The site on mouse interleukin-36 beta poses a problem of mixed chemistry: nonpolar side chains on its strands lie among charged and polar groups, which are costly to strip of water unless they gain a partner. Here a helical, 68-residue minibinder faces that surface, and each mutant is compared with the running best. All structures and binding outcomes below come from computation, not measurement.

Target sequence: SSQSPRNYRVHDSQQMVWVLTGNTLTAVPASNNVKPVILSLIACRDTEFQDVKKGNLVFLGIKNRNLCFCCVEMEGKPTLQLKEVDIMNLYKERKAQKAFLFYHGIEGSTSVFQSVLYPGWFIATSSIERQTIILTHQRGKLVNTNFYIESEK

Starting binder: GRTRSELEEVDRLFDVANDLYQDVILSSRLSPAERREKAALYQILARVLADPDGDLDEARELIAAIRQ

## Mutant 1: Q22->Y + A50->I

On binder helix 1, Q22 rests against target R6 and hydrogen-bonds to Y8 and the L41 backbone. On helix 2, A50 touches target T47. The modelled interaction gets much weaker. Y22 trades those hydrogen bonds for others to target N56 and H104, I50 meets target Q50, and the binder shifts. Added bulk may force that movement, though neither substitution can be singled out.

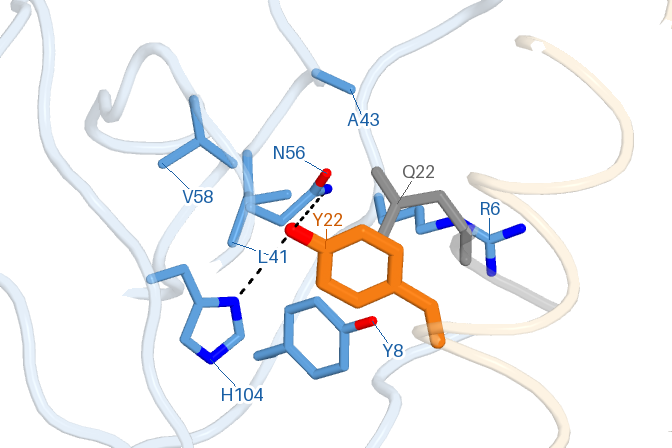
Q22->Y near target R6, Y8, L41 and H104, with the old side chain gray, the new one orange and target residues blue. Dashes in these pictures mark polar contacts in a single prediction; a bond that most other predictions lack is treated as absent in the text.

## Mutant 2: A46->I

Binder A46, on helix 2, only grazes target T47 and Q50. Isoleucine underperforms in silico. It packs against both, while binder R47 loses contact with T47, so the larger side chain may compete with its neighbor.

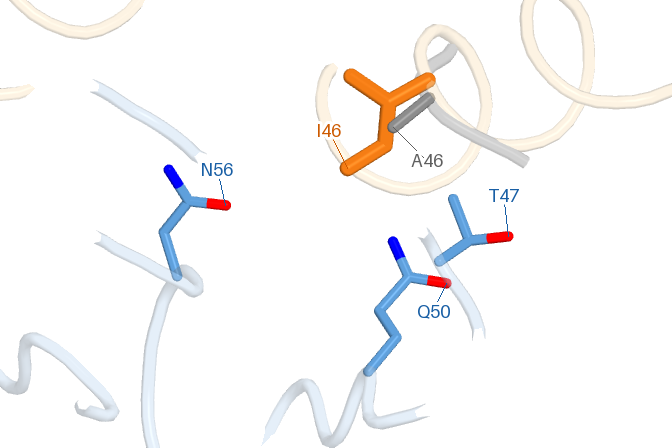
A46->I beside target T47, Q50 and N56.

## Mutant 3: A46->V

The same alanine, at the edge of target T47 and Q50, now becomes valine. The prediction is essentially unchanged, and the start remains the running best. V46 meets target T47 and binder R47 reaches target Q50, but this extra packing apparently adds little.

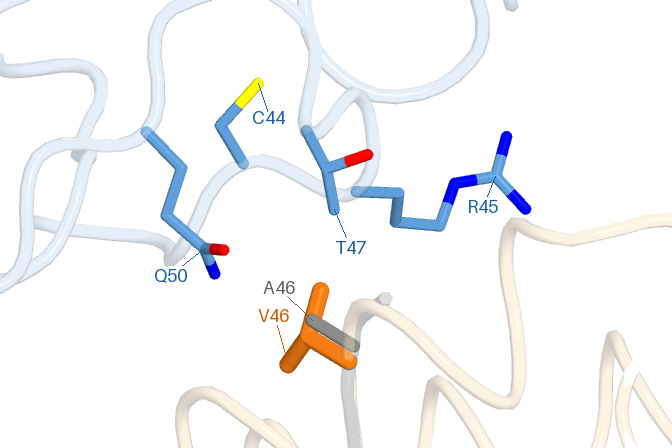
A46->V beside target C44, R45, T47 and Q50.

## Mutant 4: I44->Q + A46->I

Binder I44, on helix 2, has no lasting target contact, while A46 skims target T47 and Q50. The pair brings a slight predicted gain and is carried forward. I46 leans on target T47, and Q44 stays out of the interface. Since A46->I alone is a predicted loss, glutamine seems to make the difference, though the contacts do not explain how.

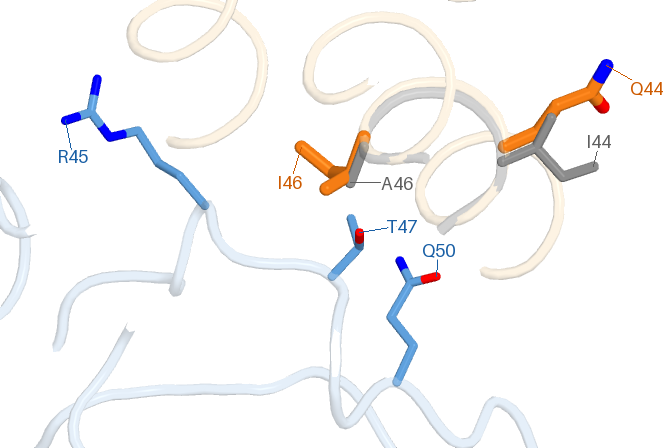
I44->Q + A46->I, shown with target R45, T47 and Q50.

## Mutant 5: F14->D

On binder helix 1, F14 lies against target R45. Aspartate is computed to be strongly unfavorable. D14 forms salt bridges with target R45 and R94, but binder D11 switches from R45 to R94, and binder D15 loses hydrogen bonds to target S1 and Y91. New ion pairs probably cannot repay the loss of an aromatic face against arginine and the disturbed bonds nearby.

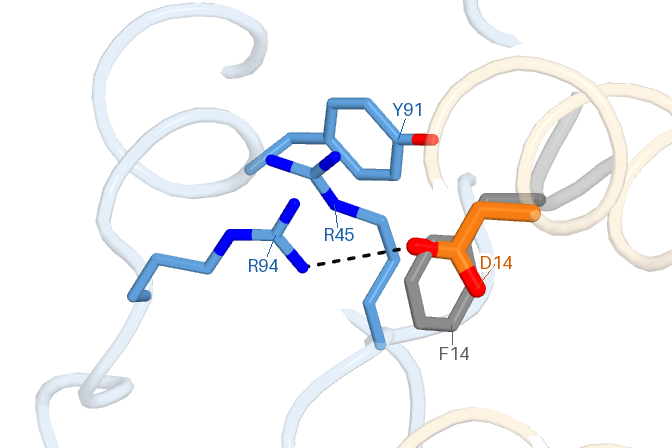
F14->D near target R45, Y91 and R94.

## Mutant 6: D15->T

Binder D15, on helix 1, hydrogen-bonds to target S1 and Y91, with a backbone hydrogen bond to Q3. The result is a predicted loss. T15 engages only Q3, suggesting that a hydroxyl cannot serve all the carboxylate's partners.

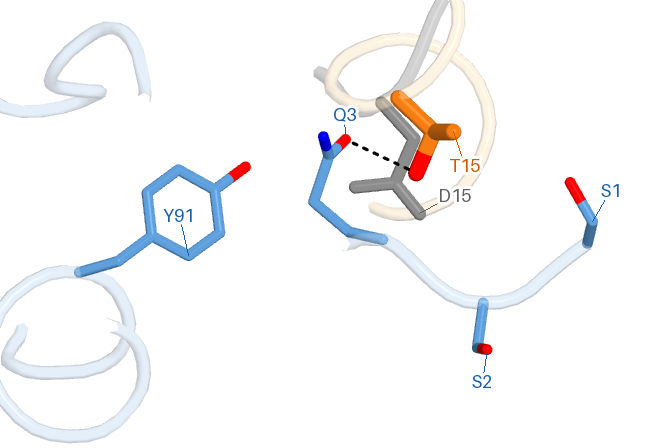
D15->T among target S1, S2, Q3 and Y91.

## Mutant 7: D23->Y

Further along binder helix 1, D23 forms a salt bridge with target R6. With tyrosine, the modelled interaction gets weaker. The ring lies against R6, but binder D19 loses its own bridge to that arginine too. Charge pairing seems to suit this spot better than packing.

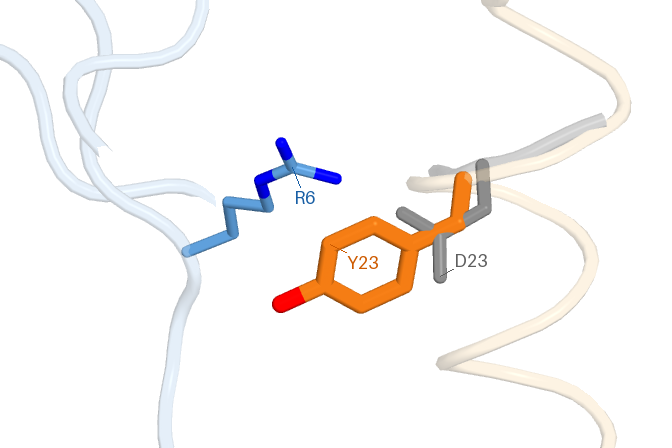
D23->Y next to target R6.

## Mutant 8: D15->T + N18->M

Binder D15 engages target S1, Q3 and Y91. One turn away, N18 touches target Q3 and A43 and hydrogen-bonds to the A43 backbone. This mutant underperforms in silico. T15 makes only glancing contact, and M18 packs against target Q3, R6 and A43 without the backbone bond. Lost polar contacts are a plausible cause, but D15->T is already a predicted loss alone, so methionine's share is unclear.

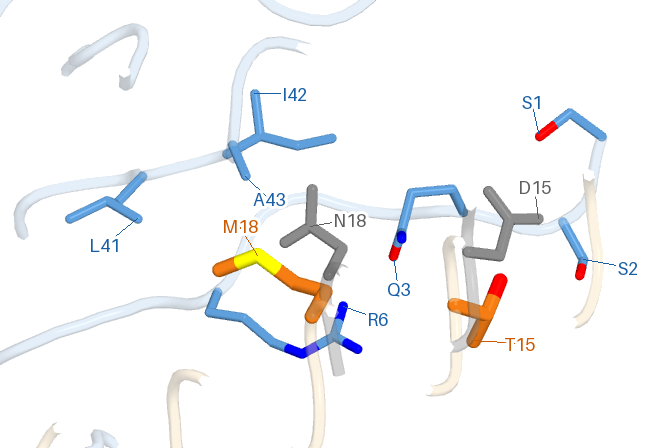
D15->T + N18->M near target S1, Q3, R6 and A43.

## Mutant 9: G1->M + N18->Q

G1, at the binder's tip, has no stable target partner, while N18 bonds to the backbone of target A43. The computed outcome is about even, and neither substitution is kept. M1 remains unengaged. Q18 preserves the A43 bond and gains one to target Y91 as binder D15 loses its own, so the longer amide may simply redistribute hydrogen bonds.

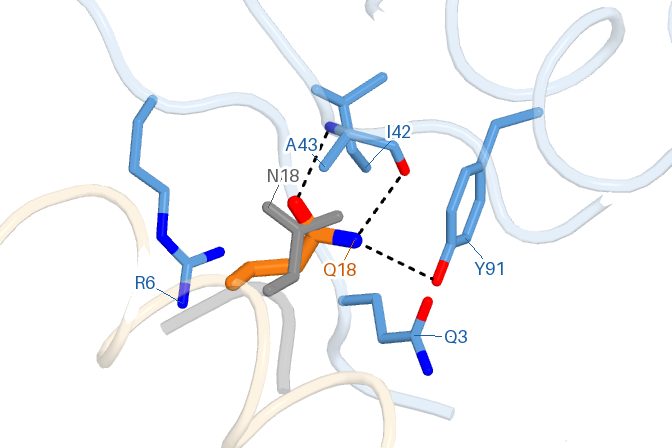
N18->Q near target Q3, I42, A43 and Y91.

## Mutant 10: Q22->G

Binder Q22 packs against target R6 and Y8, hydrogen-bonding to Y8 and the L41 backbone. Removing its side chain is computed to be favorable, giving a new running best. G22 hardly reaches the target, but binder N18 now contacts target I42, binder I25 meets target L41, and binder D19 gains a backbone hydrogen bond to target R6. Glycine may let helix 1 settle against the strands, which would also fit the large predicted loss in the mutant carrying Y22.

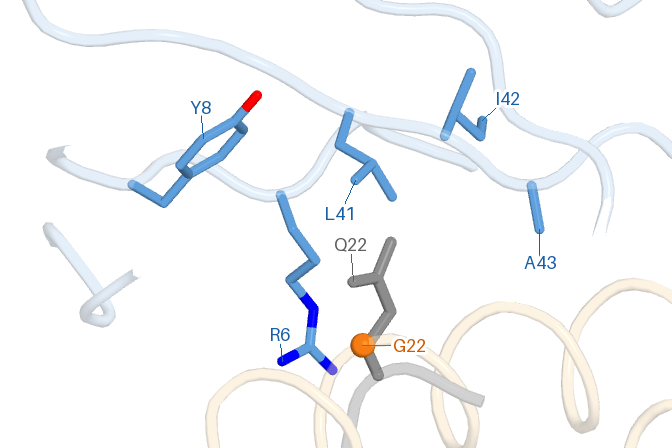
Q22->G facing target R6, Y8, L41, I42 and A43.

## Mutant 11: N18->H

Binder N18 now sits against target Q3 and I42, still bonded to the A43 backbone. Histidine produces a large predicted loss. It bonds to the backbone of target S4 instead, and binder I25 loses target L41 and H104. The ring probably cannot reproduce the amide's geometry.

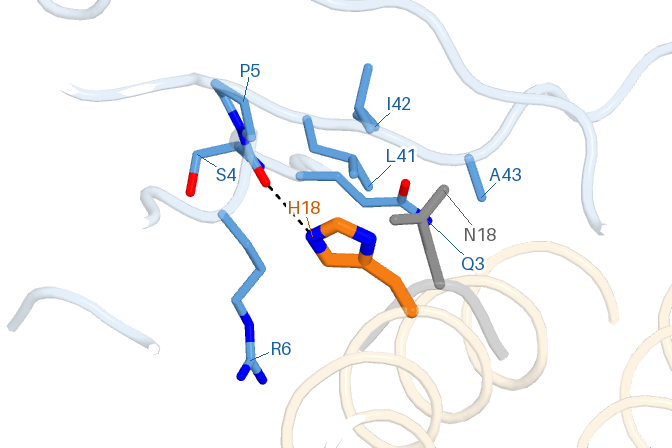
N18->H near target S4, R6, I42 and A43.

## Mutant 12: N18->E

The same binder asparagine, partner of the target A43 backbone, becomes an acid. The modelled interaction gets far weaker. E18 retains a hydrogen bond there, yet binder I25 again leaves target L41 and H104. That bond alone is evidently insufficient. Since the similarly sized glutamine is tolerated in an earlier background, partly burying a charge is a likely cost.

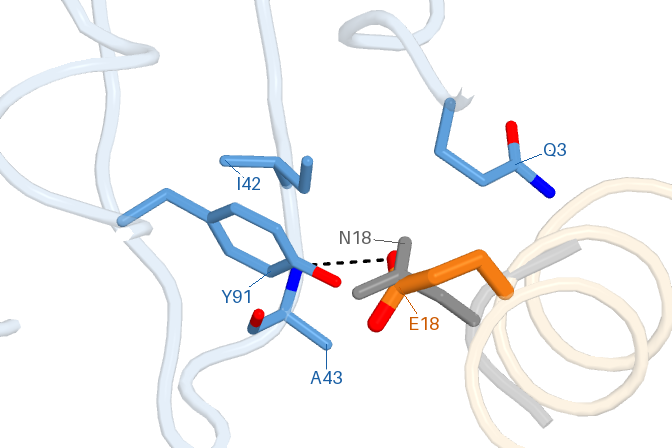
N18->E near target Q3, I42, A43 and Y91.

## Mutant 13: I46->L

In the running best, binder I46 only brushes target R45, T47 and Q50. Leucine performs about equally in silico and is not retained. Its contacts with target C44, T47 and Q50 are just as faint, so side-chain shape probably matters little in this arrangement.

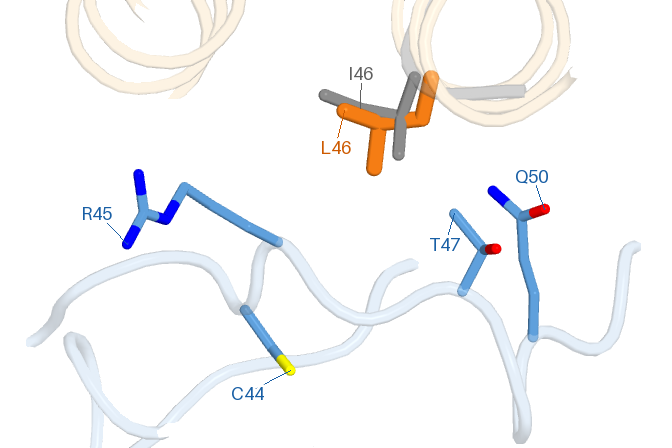
I46->L beside target C44, R45, T47 and Q50.

## Mutant 14: L26->V

Binder L26, on helix 1, spans target R6, Y8, I149, E150 and S151. Shortening it is computed to be unfavorable. V26 contacts target Y8, H104 and I149, while binder N18 loses its bond to target A43 and binder D19 its backbone bond to target R6. The change may unsettle the helix well beyond position 26.

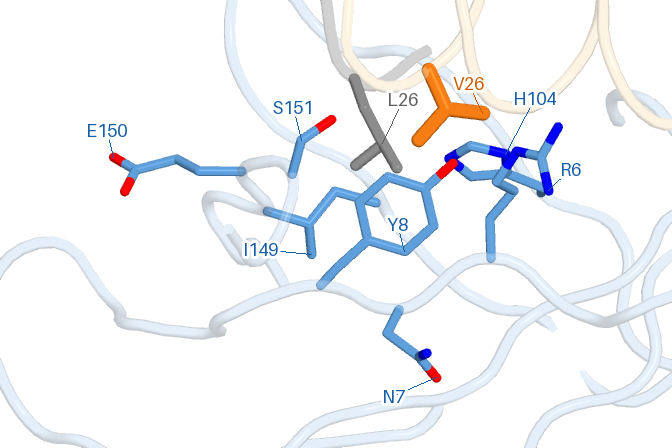
L26->V among target R6, Y8, H104, I149 and E150.

## Mutant 15: L26->V + Y42->V + R47->K

Binder L26 covers the patch around target Y8 and I149. On helix 2, Y42 rests on target A43 and N56, and R47 grazes target Q50 and V52. The combination outperforms the running best in silico and replaces it. V26 packs against target Y8, I149 and E150, while V42 and K47 make only marginal contact. Binder Y21 gains target L41 and H104, and binder I25 gains target Y8. Because L26->V alone is a predicted loss, the helix 2 substitutions may allow a better fit, but their separate roles are unknown.

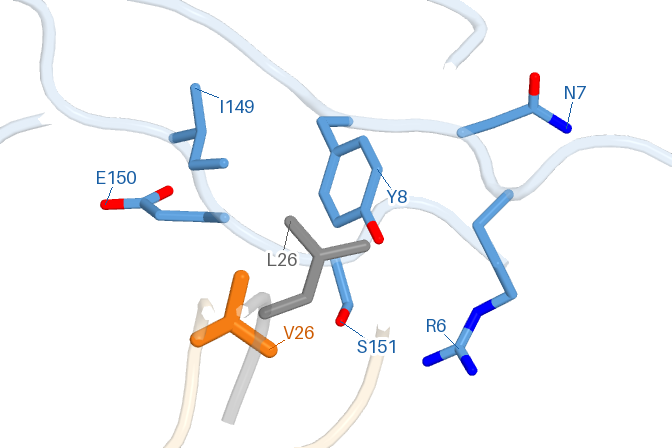
L26->V with target R6, Y8, I149, E150 and S151.

## What the predictions favor

Mutant 15 is the best design overall, with a confidently predicted interface and a large predicted gain over the start. It carries Q22->G + L26->V + Y42->V + I44->Q + A46->I + R47->K.

Final binder: GRTRSELEEVDRLFDVANDLYGDVIVSSRLSPAERREKAALVQQLIKVLADPDGDLDEARELIAAIRQ

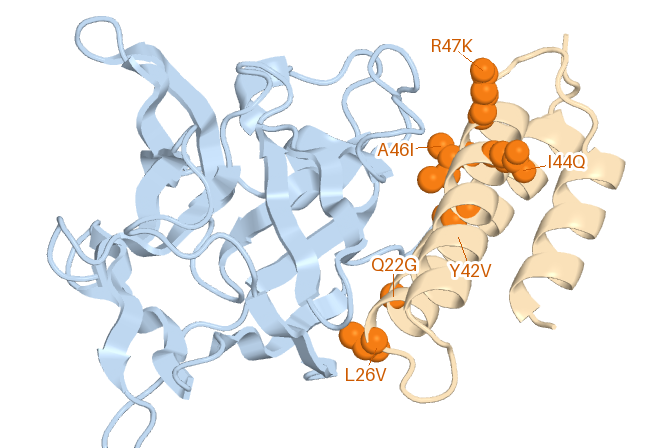
The final complex, with the target pale blue, the binder pale orange and side chains that differ from the start as orange spheres.

Binder helix 1 carries most of the modelled interface. The predictions favor an aromatic ring at binder position 14 against target R45, aspartate at 15 near target Q3, a neutral amide at 18 for the target A43 backbone, and an acid at 23 for target R6. Glycine is favored at 22, where it may help binder Y21, I25 and V26 cover the target strands around Y8, L41, H104 and I149.

Binder helix 2 adds contacts around target Q50, N56, I106 and G108, and extra bulk at binder position 46 offers no predicted benefit alone. Valine at 26 is favored only alongside binder V42 and K47. Above all, the predictions argue against aspartate at 14, histidine or glutamate at 18, and enlarging 22 and 50 together, even when such substitutions create new contacts.